A phenylalanine on a helix, flanked in the sequence by prolines and glutamines, marks the site studied here on a bacterial dinitrogenase iron-molybdenum cofactor biosynthesis domain-containing protein. The binder is a nanobody of 117 residues. All structures and binding effects described below come from computation, not from measurement.

The target sequence is: MRLAIARTGNEAAQHFGHCDNFVIFDIEDNKVINQSVLQNPGHAPGVLPPFLHQQGVHVVIAGGMGQRARDLFAENNIQTITGLTGTMDQIVSAYLSNTLQATNETCAHEGHEHEHDCQHDHN

The starting nanobody is: QVQLQESGGGLVQPGGSLRLSCAASGSISSIDLVGWYRQAPGKQREPVAISIGDGYKYYAEPVKGRFTISRDNAQNKVYLQMNSLKPEDTAVYYCWLFRVARNSRSWGQGTQVTVSS

Here is the predicted structure of the unmutated complex.
Amino acid sequence: MRLAIARTGNEAAQHFGHCDNFVIFDIEDNKVINQSVLQNPGHAPGVLPPFLHQQGVHVVIAGGMGQRARDLFAENNIQTITGLTGTMDQIVSAYLSNTLQATNETCAHEGHEHEHDCQHDHN
Amino acid sequence: QVQLQESGGGLVQPGGSLRLSCAASGSISSIDLVGWYRQAPGKQREPVAISIGDGYKYYAEPVKGRFTISRDNAQNKVYLQMNSLKPEDTAVYYCWLFRVARNSRSWGQGTQVTVSS
């Protein structure tokens, strides 16, 4: 799957449409297998969802975006995640950790290297 | 370095039509974005119509149903057919190209479109 993070400077962009660029992460088996940078083609928020769809993007992360942008991403089958902050590595690590936790919760309860909270939370 | 040259601008009456053309000095690939921005006096440059690769076409709300973008990748040209023109369409129209593989943007010099009685 392909993840795009809207970046300004070294952090997630506050406004996805006014970012400097998109950092592209190709993820397989919960691991980053490739990383590249895609220049923001222009400050045209209505263009970005179909453009990122053409680039094979499945998930977009930014600090924020408006409801119209969220709707356009949804129309282009792109999941949006907002409110994440920090560096690209921090955001990617958070994304991968949430995906791993969701996978473990939906599978038959198998042992993990770190014990989950079976004794005080339901698994 | 890709150069873009617009043509087809001019003075037209309200309700009239114009066809803008843009010639690129280099190749336009099937994944590249090409299109048109415009800038009216005292306003920011804004997107008008953009061909996103060979498939999806973006149109700004004020021009939907009146303007049609097309591209000819073999001839390195992009066109804007402008119908039912209104005084508020008066602006300098800029050809624009984003080459995806090169991560680069190019702008034309602009062509004036004036819609007035």

Residues are numbered sequentially along each chain, not by an antibody scheme. The target site comprises a strand (V37 to Q39), a loop (including P41 and A44 to G46) and a helical face (V47, P50, F51, Q54 and Q55). The nanobody's CDR3 lies along the strand and the start of the loop, its CDR2 meets the helix, and L33 of CDR1 sits between them. Every replacement is made in the nanobody, and each candidate is compared with the baseline, the best design up to that point.

Upon replacements L33I and Y58F, the complex is predicted to form less readily. I33 touches target P41 and F51, as the leucine does. In CDR2, Y58 rests against target G46 and V47, whereas F58 finds no steady partner. The missing hydroxyl may matter, or the altered branching at position 33 may shift the nanobody; this pair cannot distinguish the two.

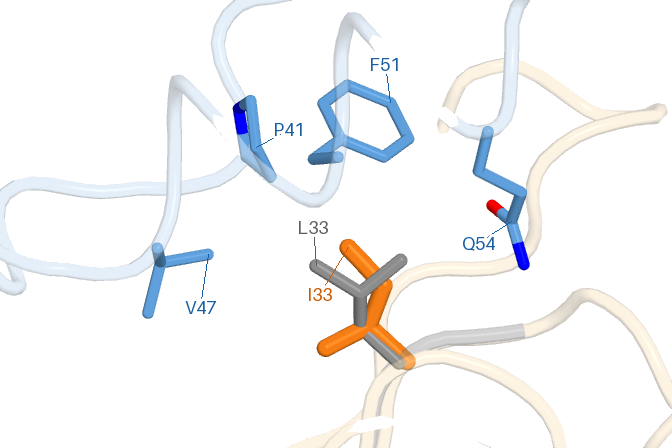
L33I beside target P41, V47, F51 and Q54, with the old side chain in gray, the new one in orange and target residues in blue. Each close-up shows one of several predicted models, with close polar atoms joined by dashes; the text goes by what most predictions agree on, which may be fewer bonds.

The F98N and R105H candidate, altered twice in CDR3, is judged far worse than the baseline in predicted binding. F98 ordinarily lies against target Q39, P41 and F51, while R105 touches target P41 and hydrogen-bonds to the backbone of target N40. The candidate cannot be placed reliably on the target. A small polar amide seems a poor substitute for a ring among largely nonpolar neighbors, though the shorter histidine may also contribute.

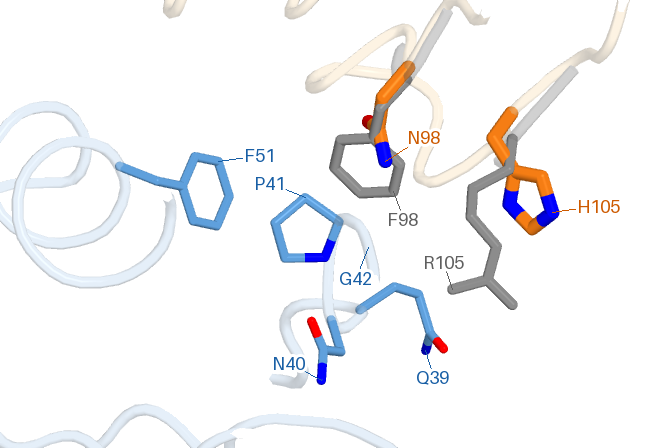
F98N and R105H with target Q39, N40, P41, G42 and F51.

The L33V and Y58N candidate is expected to bind less strongly. No dependable binding geometry emerges. Both side chains shrink, which plausibly withdraws nonpolar surface from target P41 and F51 on one side and target G46 and V47 on the other.

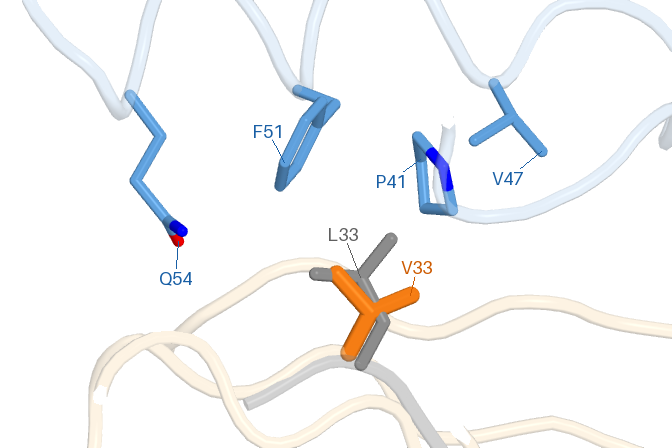
L33V near target P41, V47, F51 and Q54.

With I52A, the complex is predicted to form far less readily. I52 of CDR2 spans target V47, P50 and F51, the nonpolar face of the helix, and the alanine variant has no well-defined placement. As the replacement is made alone, the loss belongs to this position: a methyl group is presumably too small to cover that surface.

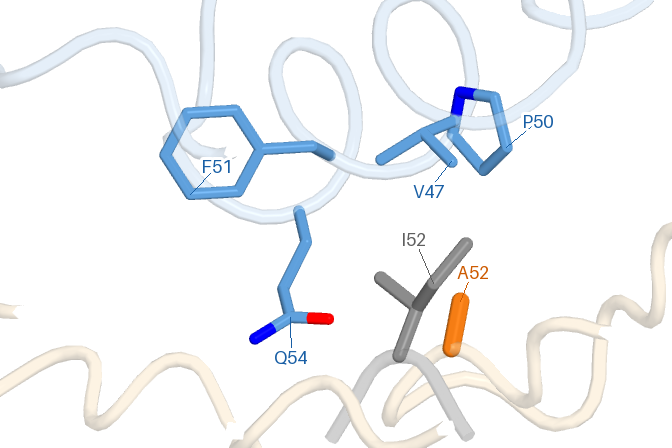
I52A facing target V47, P50, F51 and Q54.

Set against the baseline, the Y56F and F98M candidate has worse computed binding. In CDR2, F56 keeps the tyrosine's contact with target P50. M98 still reaches target Q39 and P41 but no longer meets target F51. The lost contact between aromatic rings is the likelier cause, although removal of the hydroxyl at position 56 is not tested separately.

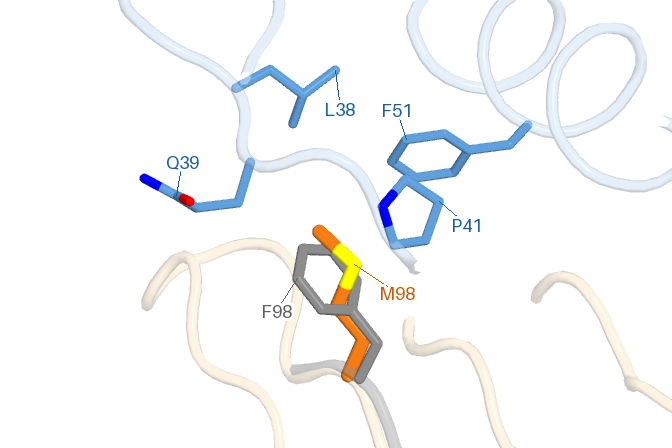
F98M with target L38, Q39, P41 and F51.

The D54S and K57L candidate is expected to bind more strongly. Neither original CDR2 residue has a steady target contact, and L57 has none either, but the backbone of S54 now hydrogen-bonds to target Q54. Since the bond uses the main chain, the serine may help by letting the loop settle closer to the helix. The credit cannot be divided between the replacements, and both enter the baseline.

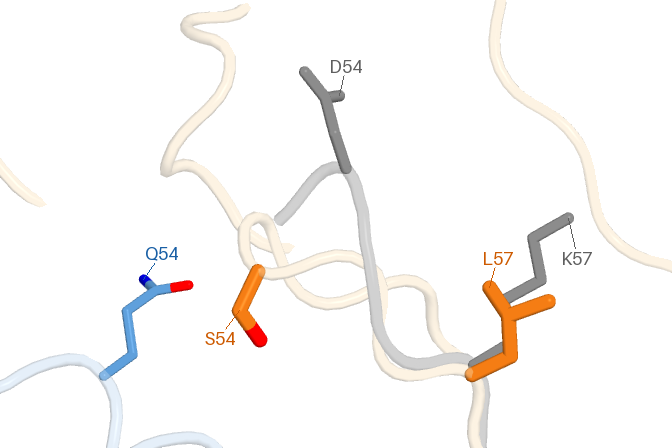
D54S and K57L near target Q54, with the old binder laid onto the new pose.

Upon S54G and F98L, the modelled complex forms far less readily, and its geometry becomes uncertain. Glycine retains the backbone atoms that bond to target Q54, but its flexibility may loosen the loop. Leucine is nonpolar yet lacks the broad face that F98 presents to target P41 and F51. Either change could be responsible.

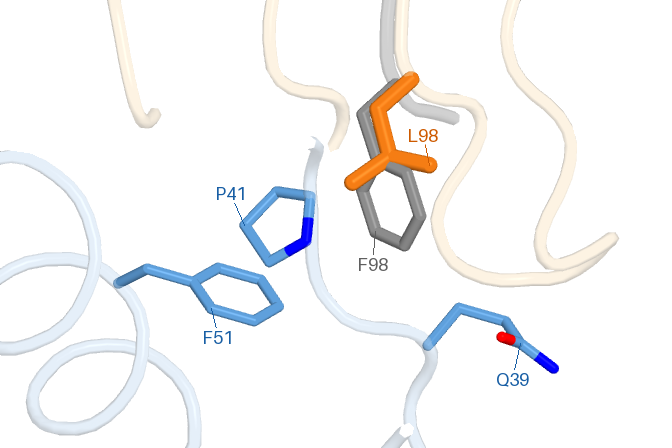
F98L beside target Q39, P41 and F51.

For Y58D with R105Q, predicted binding is judged far worse. The model yields no trustworthy arrangement of the two proteins. R105 only grazes target N40, P41 and G42 in this baseline, so suspicion falls mainly on position 58, where a short, charged carboxylate replaces a ring lying against target G46 and V47.

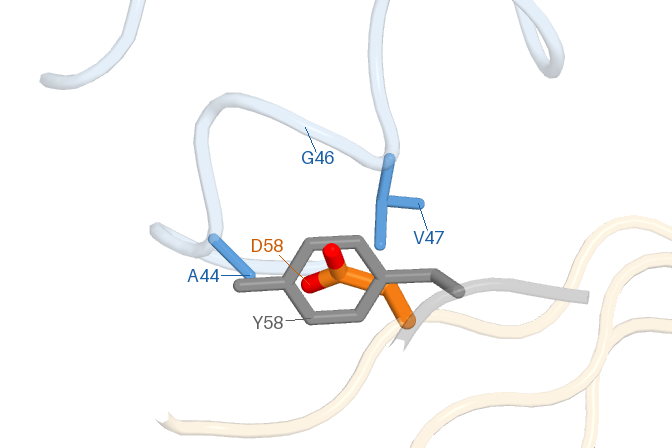
Y58D with target A44, G46 and V47.

The N103Y candidate is expected to bind much less strongly. N103 of CDR3 hydrogen-bonds to the backbone of target V37 and Q39 and lies against target L38 and Q39. With tyrosine, the nanobody finds no reliable position. An asparagine amide can both donate and accept hydrogen bonds along an exposed strand edge, an arrangement that a bulky phenol is unlikely to reproduce.

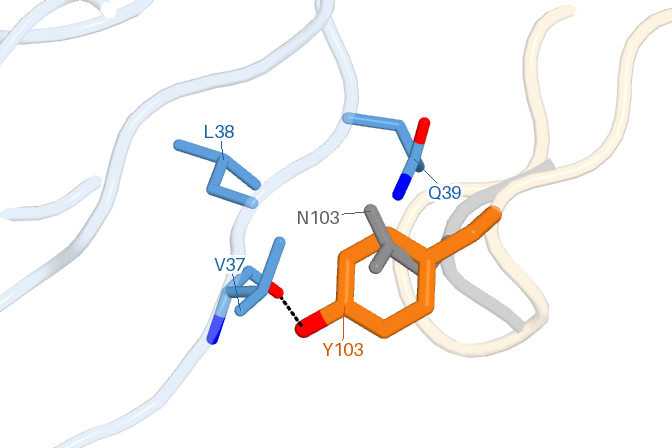
N103Y along target V37, L38 and Q39.

When L33I is made alone, the complex is predicted to form far less readily. I33 again keeps target P41 and F51 as partners, and the losses appear elsewhere. Y58 leaves target G46 and V47, and W96 of CDR3 loses a hydrogen bond that it makes to the target P41 backbone in this baseline. Branching next to the main chain apparently changes how the whole nanobody sits. The contact lost earlier with L33I and Y58F therefore need not reflect the missing hydroxyl.

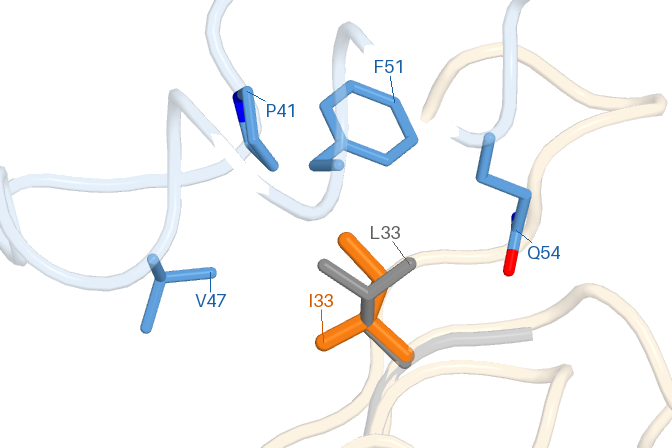
L33I among target P41, V47, F51 and Q54.

The I52F and W96T candidate is rated far below the baseline in computed binding, with no convincing docked structure. Phenylalanine may be too bulky for the space that I52 fills against target V47, P50 and F51. Threonine, meanwhile, removes the indole that both covers target P41 and bonds to its backbone. The two effects cannot be separated.

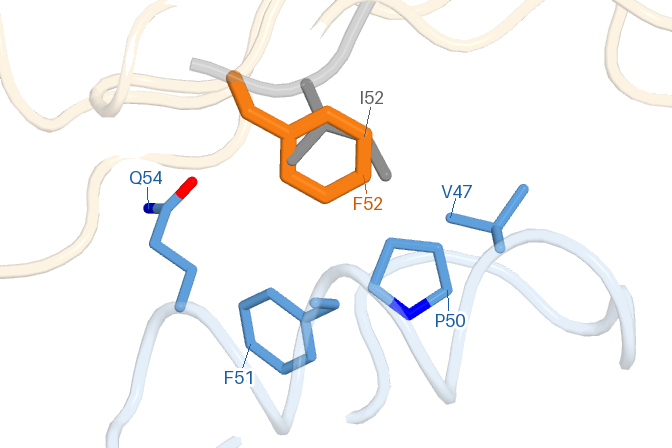
I52F against target V47, P50, F51 and Q54.

The N103L and R105K candidate is expected to bind far less strongly. Its position on the target is unresolved. Lysine preserves the charge of a residue only marginally in contact, whereas leucine, though close to asparagine in size, has no side-chain groups to bond with the backbone of target V37 and Q39. Taken with N103Y, this suggests that position 103 needs the amide's hydrogen bonding as well as its compactness.

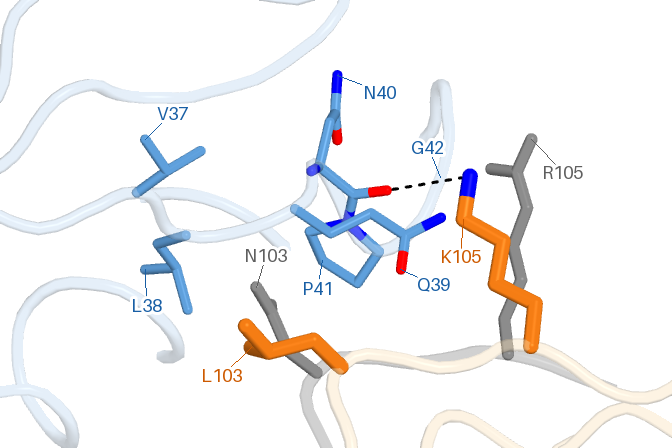
N103L and R105K with target V37, L38, Q39, N40, P41 and G42.

Upon R99E and R105G, the complex is predicted to form more readily. Position 99 has no steady target contact before or after, and G105 gives up the arginine's glancing ones. Elsewhere in CDR3, F98 gains target L38 and V100 gains target F51. Two hydrogen bonds disappear, one from the I31 backbone to target Q54 and one from W96 to the target P41 backbone. Removing the arginines may let CDR3 fit the nonpolar surface more closely, though the contacts do not establish a cause. Both replacements are carried forward.

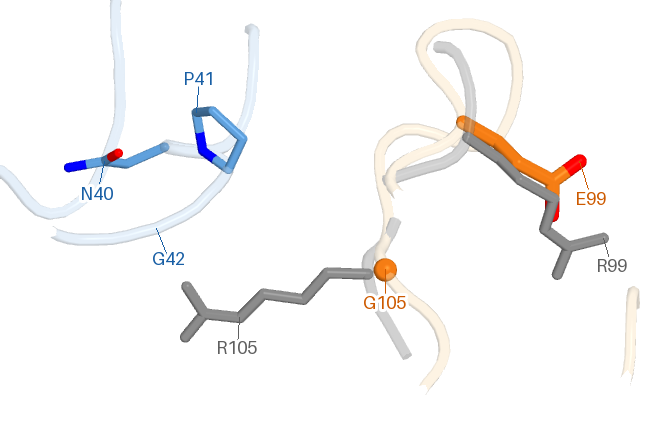
R105G and R99E, shown with target N40, P41 and G42.

Compared with this baseline, G53L is judged better in predicted binding. G53 of CDR2 scarcely reaches target Q54, whereas L53 hydrogen-bonds to it through the backbone. Y58 loses its contact with target G46. Because the leucine side chain makes no steady contact itself, it probably acts by restricting a flexible loop to a shape suited to the new bond. G53L joins the baseline.

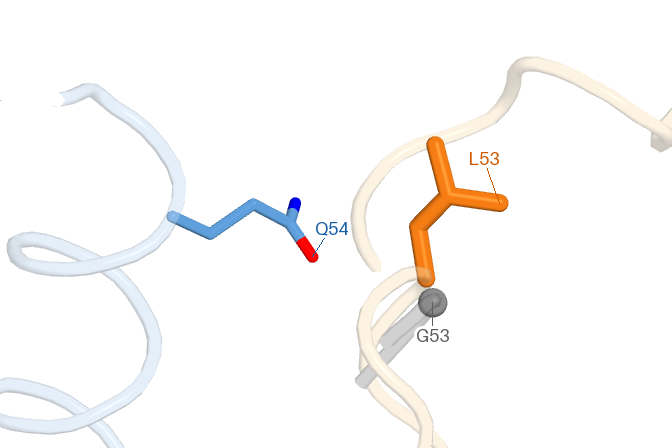
G53L next to target Q54.

The D32N and V100M candidate is expected to bind much less strongly. In the baseline, D32 of CDR1 hydrogen-bonds to target Q54 and Q55, but N32 only brushes these residues and target F51. M100 retains the valine's contacts with target L38, F51 and Q55. The L53 bond to target Q54 and the Y58 contact with target A44 are also lost. A carboxylate accepts hydrogen bonds from glutamine amides better than a neutral amide does, which points to position 32 without clearing the methionine.

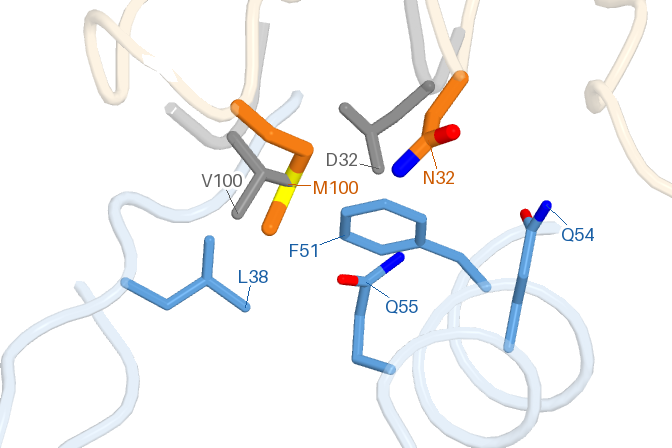
V100M and D32N with target L38, F51, Q54 and Q55.

With D32L, the modelled complex forms far less readily. L32 rests against target F51 and Q54 but cannot make the aspartate's hydrogen bonds. The backbones of L53 and S54 also release target Q54, and I52 loses target F51. The aspartate thus appears to organize a polar network shared by CDR1 and CDR2, for which added nonpolar contact does not compensate.

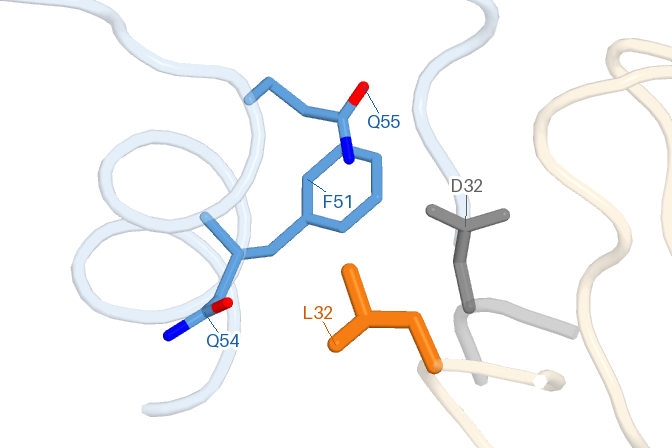
D32L facing target F51, Q54 and Q55.

The L53Y and Y58D candidate is assessed as far worse in computed binding. Y53 touches target Q54 but lacks the backbone bond made by L53. Y58 covers target A44, P45 and V47 in this baseline, while D58 reaches only V47. The result agrees with the earlier candidate containing Y58D, although neither isolates that replacement.

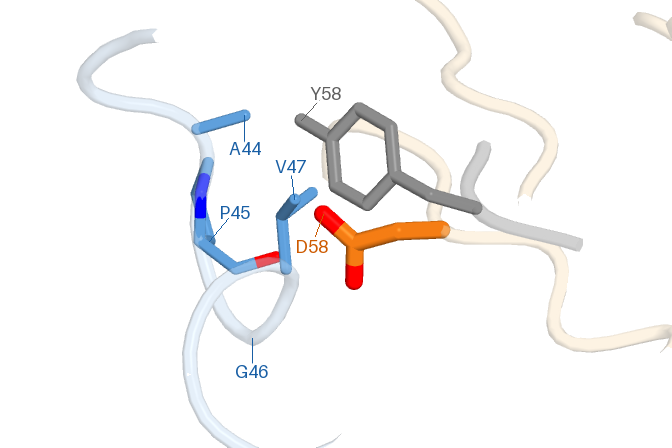
Y58D beside target A44, P45, G46 and V47.

The L33F candidate is expected to bind far less strongly. The ring keeps target P41 and F51 and adds target V47. Framework residue Y37 gains a contact and a hydrogen bond to the backbone of target G42, and Y58 trades target A44 for G46. However, D32 loses its bond to target Q55, and L53 its bond to target Q54. The larger side chain seems to tilt the nanobody toward the loop at the expense of the glutamines, so the new contacts bring no net benefit.

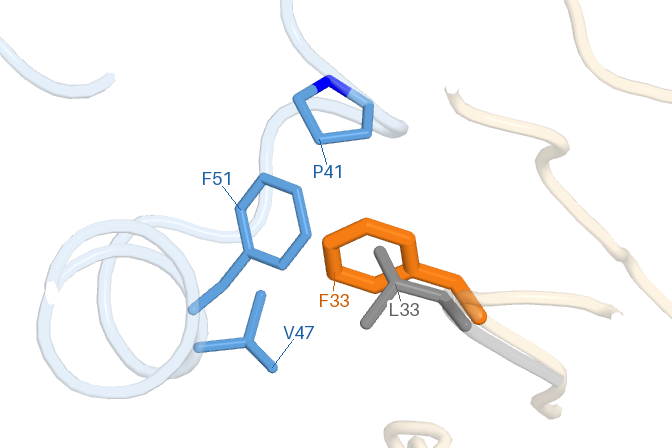
L33F with target P41, V47 and F51.

The best design overall is the G53L candidate, which also carries D54S, K57L, R99E and R105G. Its predicted binding is far better than that of the starting nanobody, and its interface is modelled with confidence.

Its sequence is: QVQLQESGGGLVQPGGSLRLSCAASGSISSIDLVGWYRQAPGKQREPVAISILSGYLYYAEPVKGRFTISRDNAQNKVYLQMNSLKPEDTAVYYCWLFEVARNSGSWGQGTQVTVSS

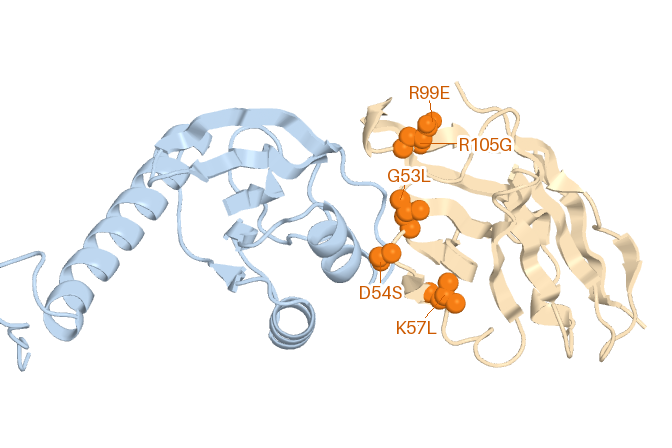
The final complex, with the target in pale blue, the nanobody in pale orange and side chains that differ from the start as orange spheres.

The predictions favor a binder that covers the nonpolar center of this site with closely fitted side chains. Leucine suits position 33, against target P41 and F51, where both its isomer and a larger ring fare poorly. Isoleucine suits position 52, against target P50 and F51, and phenylalanine suits position 98, between the target's strand and helix. Y58 and W96 supply rings for the target loop, though the evidence for these and for F98 comes from paired replacements. P47, Y56 and V100 complete the nonpolar contact.

At the edges, the predictions favor specific hydrogen bonds: asparagine at 103 for the backbone of target V37 and Q39, aspartate at 32 for target Q54 and Q55, and a CDR2 whose backbone at 53 and 54 reaches target Q54. The arginines at 99 and 105 appear dispensable. The changes to avoid are those that shrink or reshape the central side chains, put a charge at position 58, or replace the polar anchors with hydrophobic residues. The predicted gains all come from positions that initially have little or only peripheral contact, with the core side chains left intact.